A binder for this site on bacterial SsrA-binding protein has to cover a surface where oily and aromatic side chains lie among lysines and arginines. Burying the oily parts can favor binding, but burying a charge without a partner is costly. The starting design, a 93-residue minibinder, meets this mixed surface with a helix, several strands and loops.

Target sequence: MEKNRHRAKEAQGDGRKVIARNKKALHEYHVLETWEAGLVLTGPEVKSIRAGKVSLAEAFARVEGGEVWLYGMHISPYDPASRWNADPTRPRKLLLHRREIRRLVGALGEKGYTLVPLDLYFRRGYAKVTLALARGKKLHDRREDLKRRAAQREIERAIKRER

Starting binder sequence: QNLFADFEDFFLDEGDYSFDFKMNKEDFKEFAKKFKELRKSGKKKFRYSVGDFSFYYEEEGDSVFFEFAKKGNPDAALAFVFDKEDVSFDDDE

Predicted complex (target, then binder):
């Protein structure tokens, strides 16, 4: 049946309807600070995102010319037969308050920081991302996170098992 | 029900956004007036222009779509999608 109608009734408490999460980013980065940023999209791209035809796995942002651009976000064409389709990974502008951009520029002046999207959602009909100021995890830290998660899953499975 | 108030925030608000997509009050009023007229005519899909902006509206299935684009600049487009059941328009009042 249509999931969108059921999800509308089950909307998040803050009015967000989440379309995609960037699980890779949570494995690779320590998140230091986040912002809500709008996405400047075409109508066909919004239709594709609403249908879940989007990936954030390779996405990152840069501040260029006083604006914030999102790279590497893949949006599948809404009508693949159309010859007017935009490049699925075209750079897309993010909409932020200028005071937020000034803060981002200041923070990105330090070594090892990057901007990555954590999720993509609709709020009041407009597509937005949670944009994160992040720094890379060291290989050791990522391994410890994975070990902890695996150990927790084993504990939960052991509790559920019957004898 | 507050769709035009939300659009006003994008087009008329002095909110210091990084994206220059502002419309003067007169053009915004004309946009809203033309939208109401086209909706009352029973049209479910239409496009029109006010000043430097092109507007697209479409009802498709249970969704309504809006696209606002500044003429001659493909990177100056804002698109919205709503569930029909979650919105109302002034022309229904």

All structures and changes in binding described here are computed, and none has been checked by experiment. Each candidate mutates the working design, the best binder so far, and is compared with it.

Problem: What does D6I/E14Q/Y17I/V81W do to the starting design?

Solution: Computed binding goes up, and this becomes the working design. On the binder's fourth strand, Trp81 keeps valine's backbone hydrogen bond to the target's Gly125 and its contacts with Arg50 and Phe122, while trading Val46 for Ile19. The binder's helix gives up a salt bridge from position 6 to the target's Arg124. In the loop, Ile17 stays against the target's His97 but leaves Leu95, and Gln14 makes no lasting contact. New salt bridges join the binder's Asp16 and Asp86 to the target's Arg99 and Lys17, respectively. The larger ring may bury more surface, but no single mutation can be credited.

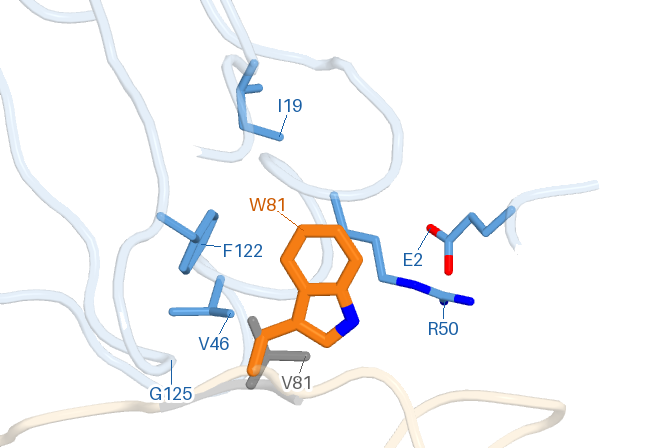
V81W near the target's Ile19, Val46, Arg50, Phe122 and Gly125, with the old side chain gray, the new one orange and target residues blue. Each close-up shows one of several predicted models, with close polar atoms joined by dashes; the description keeps to bonds found in a majority of the models.

Problem: How does F82T, on the fourth strand, fare?

Solution: Computed binding drops sharply, so the mutation is discarded. The binder's Phe82 lies against the target's Arg124 and Gly125, and with threonine the binder can no longer be placed reliably. A small polar side chain probably cannot replace a broad ring there.

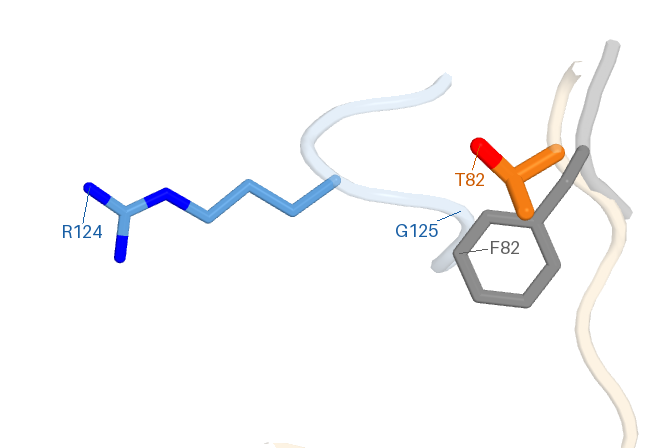
F82T beside the target's Arg124 and Gly125.

Problem: What happens with F80V, on the same strand?

Solution: Computed binding goes down, and Phe80 stays. Valine still touches the target's Gly125 and Tyr126, but presumably covers them less fully. Nearby, the binder's Ala77 gains a backbone hydrogen bond to the target's Leu41, while the binder's Leu78 loses touch with Val40.

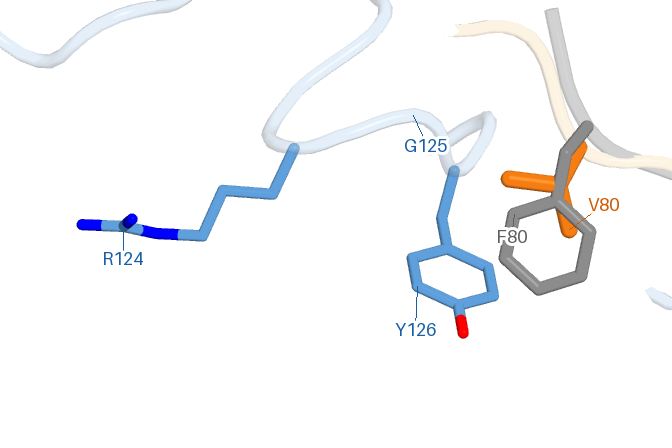
F80V with the target's Arg124, Gly125 and Tyr126.

Problem: What comes of S63D, on the third strand?

Solution: Computed binding rises, and Asp63 joins the working design. Serine's hydrogen bond to the target's Arg50 becomes a salt bridge, and the matched charge likely explains the gain. The target's Lys17 also picks up contact with the binder's Trp81 and loses a salt bridge to the binder's Asp83.

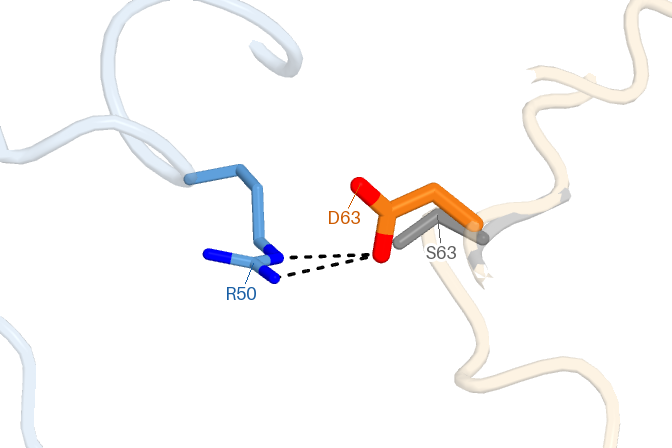
S63D next to the target's Arg50.

Problem: How does F10N/D16E/E60N/L78M compare?

Solution: Computed binding falls steeply, and the candidate is set aside. Before mutation, the binder's Phe10 and Leu78 touch the target's Tyr126, Glu60 pairs with Lys47, and Asp16 hydrogen-bonds along the target's His97 to Arg99. The candidate has no dependable placement, so the damage cannot be traced to any one change.

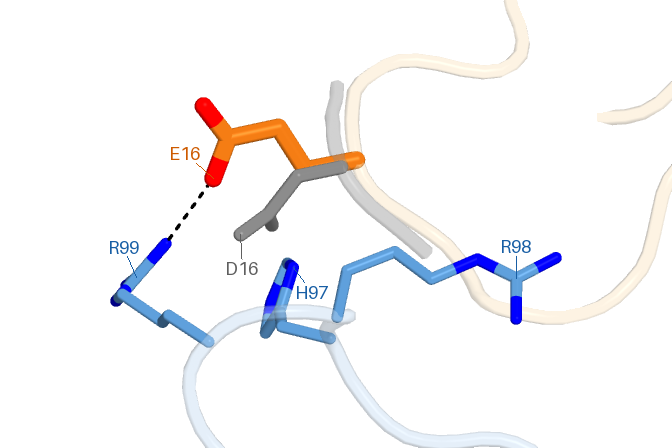
D16E by the target's His97, Arg98 and Arg99.

Problem: What is the effect of F19L/E58G/A77L/D86G?

Solution: Computed binding goes far down, and none is kept. The glycines remove acids that pair with the target's Lys47 and Lys17. Leucines replace the ring resting on the target's Lys93 and Leu95 and an alanine that grazes Val40 and Leu41. Any of these could contribute, and the new complex is too uncertain to say which.

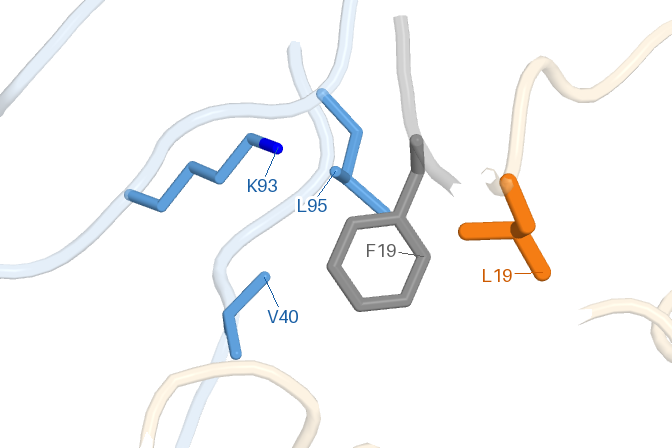
F19L, overlaid on the earlier design's pose, with the target's Val40, Lys93 and Leu95.

Problem: What does the loop mutation D86A do alone?

Solution: Computed binding declines, so Asp86 remains. Alanine loses the salt bridge to the target's Lys17 and forms nothing lasting in its place, which suggests that this charge pair is useful.

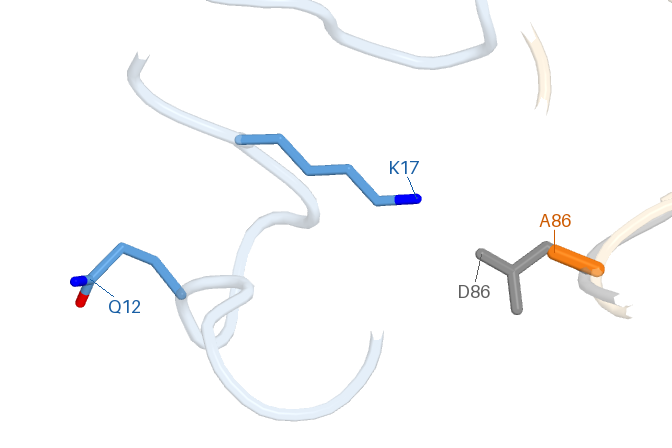
D86A near the target's Gln12 and Lys17.

Problem: Where does F10L/E58D/E60I/D86L lead?

Solution: Computed binding goes down by a wide margin, and the working design stands. The mutations shorten one acid paired with the target's Lys47, remove the other, and take away both the partner of Lys17 and a ring touching Tyr126. No trustworthy arrangement emerges, so their separate costs are unknown.

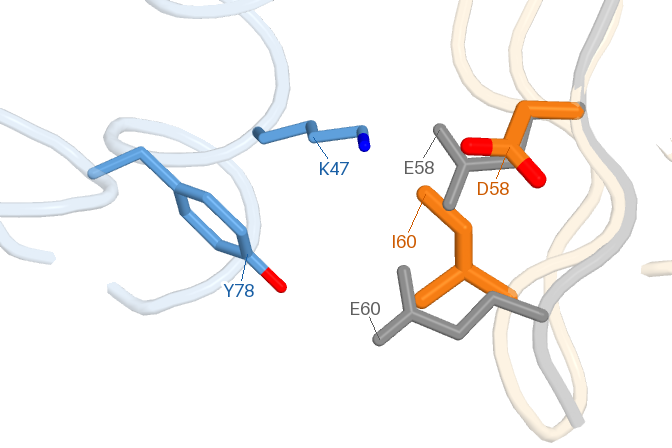
E60I and E58D, overlaid on the earlier design's pose, with the target's Lys47 and Tyr78.

Problem: How does E58P, on the second strand, turn out?

Solution: Computed binding plunges, and Glu58 is retained. Its salt bridge to the target's Lys47 is impossible for proline, and the binder's position becomes uncertain. Proline also lacks the backbone NH used in strand pairing, so damage to the fold may matter as much as the lost charge.

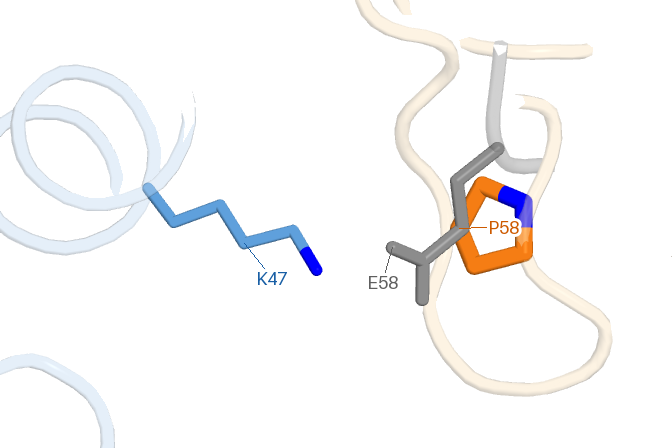
E58P, overlaid on the earlier design's pose, with the target's Lys47.

Problem: What follows from I17V/E67F/D75N/D86S?

Solution: Computed binding decreases, and the set is dropped. The binder's Val17 still meets the target's His97 but lacks the backbone hydrogen bond to Arg98. Phe67 leans on the target's Gly43 and Lys47, giving up glutamate's hydrogen bond to the Gly43 backbone, while Asn75 remains peripheral. Ser86 loses the bridge to the target's Lys17, which may account for some of the decline, as D86A suggests.

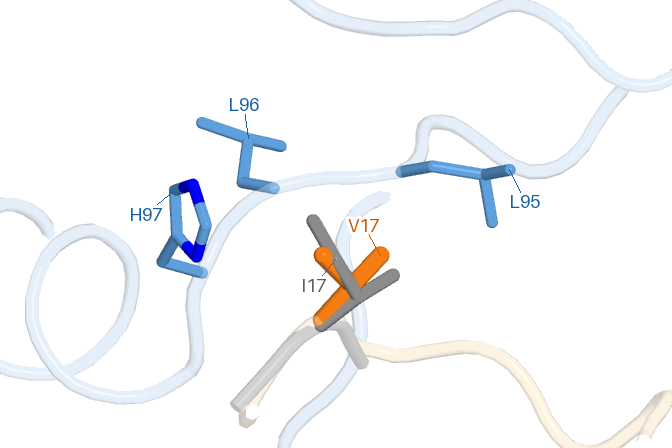
I17V alongside the target's Leu95, Leu96 and His97.

Problem: What does L78D do on the fourth strand?

Solution: Computed binding is about level, so Leu78 stays. Aspartate keeps the contacts with the target's Val40 and Tyr126 and adds a hydrogen bond to the tyrosine. That bond may offset the cost of putting a charge beside oily groups.

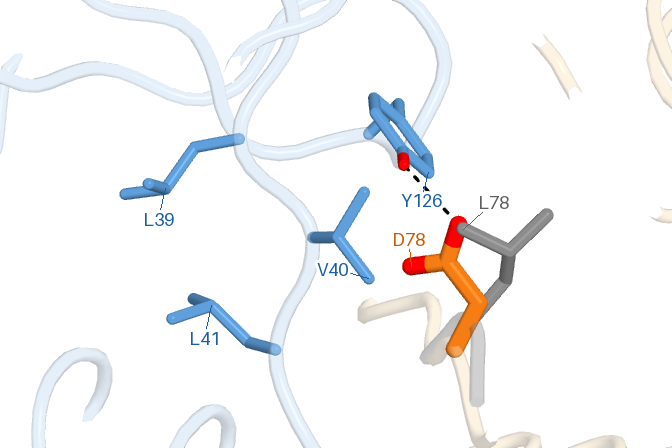
L78D among the target's Leu39, Val40, Leu41 and Tyr126.

Problem: What is the result of F65N, on the third strand?

Solution: Down goes computed binding, and Phe65 is kept. Its ring spans the target's Val46, Lys47 and Arg50, whereas asparagine only hydrogen-bonds to Arg50. Lysine and arginine have long hydrocarbon stems, and covering them seems worth more than that bond, even with the binder's Asp83 regaining its bridge to the target's Lys17.

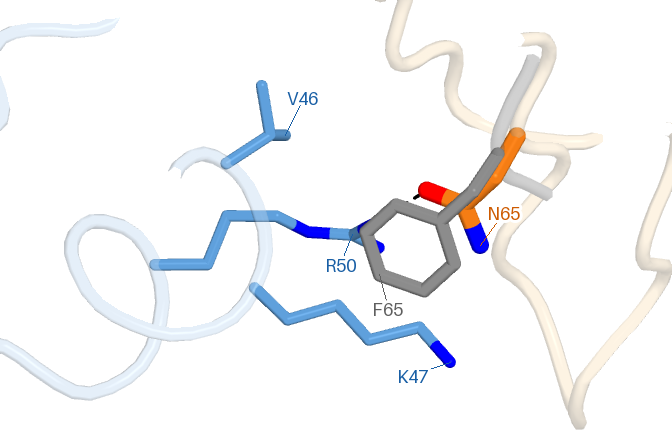
F65N facing the target's Val46, Lys47 and Arg50.

Problem: How does F65Y/E67D/A79F/F80L perform?

Solution: Computed binding hardly moves, and the candidate is not adopted. The binder sits differently, however. Its Tyr65 and Asp67 leave the target's helix around Gly43 to Arg50 for Tyr126, with Tyr65 also hydrogen-bonding to Arg123. Phe79 touches the target's Gly43, Val46 and Tyr126 and makes a backbone bond to Leu41, while Leu80 moves to Val40. The tie therefore says little about these mutations in the earlier pose.

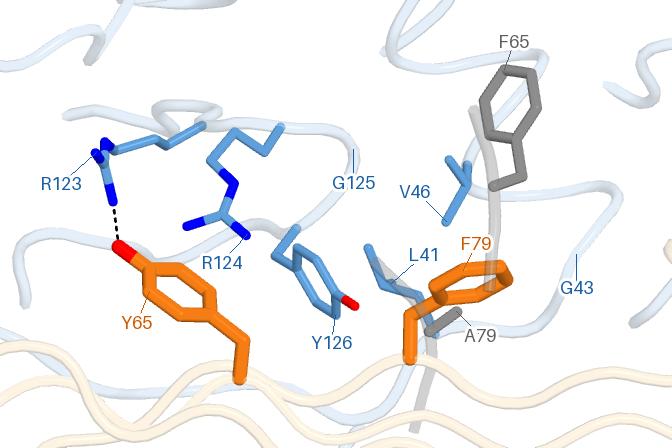
A79F and F65Y with the target's Leu41, Gly43, Val46, Arg123 and Tyr126.

Problem: What does F10I do in the binder's helix?

Solution: Computed binding goes down, leaving Phe10 in place. Phenylalanine reaches the target's Tyr126, but isoleucine holds no consistent contact. Oiliness alone seems insufficient without the ring's reach.

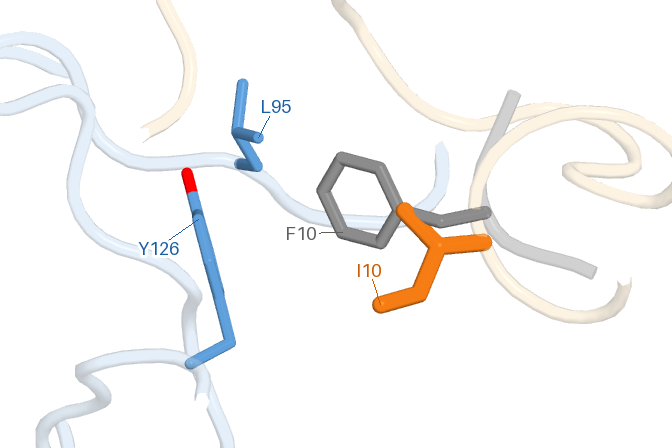
F10I near the target's Leu95 and Tyr126.

Problem: What comes of V64L, on the third strand?

Solution: Computed binding goes up, and Leu64 enters the working design. Neither valine nor leucine has a lasting contact with the target, and the binder's Asp16 loses some packing against the target's Arg98. The contacts do not explain the gain, though better packing within the binder is possible.

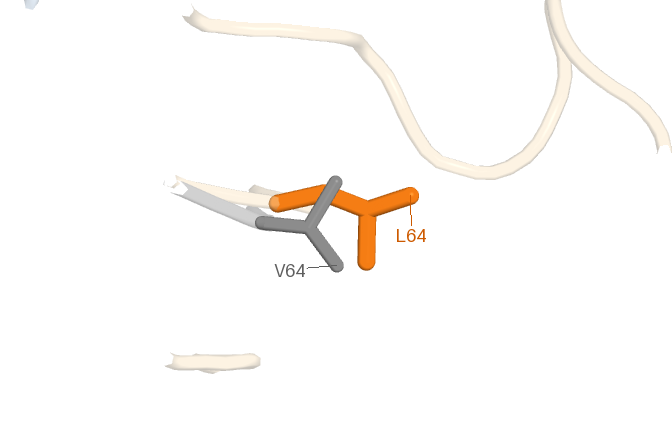
V64L, with no target residue close enough to be drawn.

Problem: How does the loop mutation A76P fare?

Solution: Computed binding is essentially unchanged, and Ala76 stays. Proline only brushes the target's Val40, and the binder's Asp16 gains a hydrogen bond to the target's Arg98 backbone. This loop appears to accommodate proline without benefit.

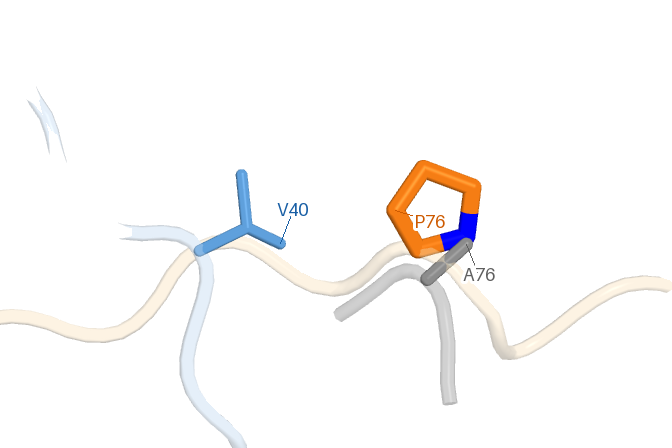
A76P near the target's Val40.

Problem: What happens when I6D/I17Y/D63S/W81V restores the starting residues at those positions?

Solution: Computed binding drops a long way, and the reversions are rejected. The binder's Asp6 recovers its salt bridge to the target's Arg124, and Tyr17 touches Leu96 as well as His97. Ser63, however, only hydrogen-bonds to the target's Arg50, and Val81 trades Lys17 for Val46. The binder's Asp83 gains bridges to the target's Lys17 and Arg50, while Phe65 loses touch with Arg50. The result supports the replaced residues as a group, though only Asp63 has been tested alone.

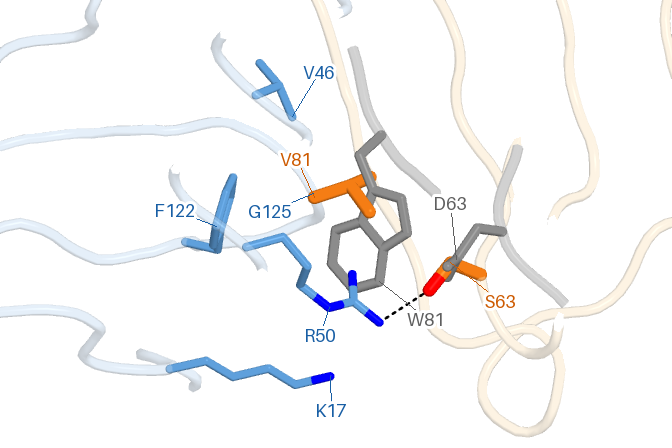
W81V and D63S with the target's Lys17, Val46, Arg50, Phe122 and Gly125.

The best design overall carries D6I/E14Q/Y17I/S63D/V64L/V81W. Its computed binding is far above that of the start, and its interface is predicted with confidence.

Final binder sequence: QNLFAIFEDFFLDQGDISFDFKMNKEDFKEFAKKFKELRKSGKKKFRYSVGDFSFYYEEEGDDLFFEFAKKGNPDAALAFWFDKEDVSFDDDE

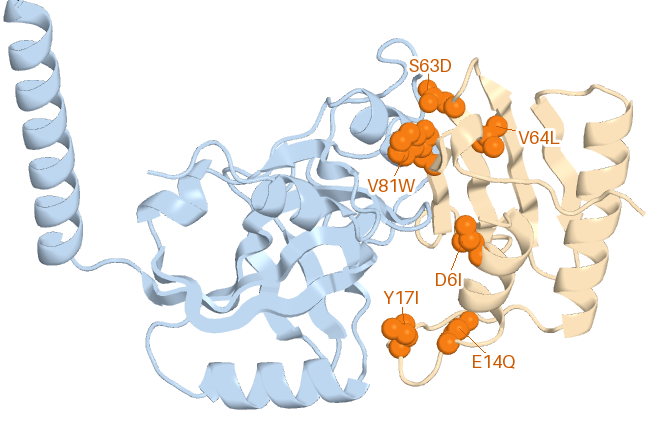
The final complex, with the target pale blue, the binder pale orange and side chains that differ from the start as orange spheres.

The predictions favor a binder that covers this target with aromatic rings. Phe10, Phe80 and Phe82 lie over the target's Arg124 to Tyr126, and Phe65 covers Val46 and the stems of Lys47 and Arg50. Trp81, favored as part of a group, meets the target's Lys17, Arg50 and Phe122 while its backbone bonds to Gly125. The binder's loop from Asp16 to Phe19 adds hydrogen bonds and packing along the target's Lys93 to Arg99.

Around these rings, the predictions favor acids matched to the target's bases: Asp63 for Arg50, Asp86 for Lys17 and, less cleanly shown, Glu58 for Lys47. Leucine is preferred to valine at binder position 64, while positions 76 and 78 tolerate the changes tried alone. The changes to avoid are shrinking the rings at binder positions 10, 65, 80 and 82, removing those paired acids, and putting proline into the strand at 58.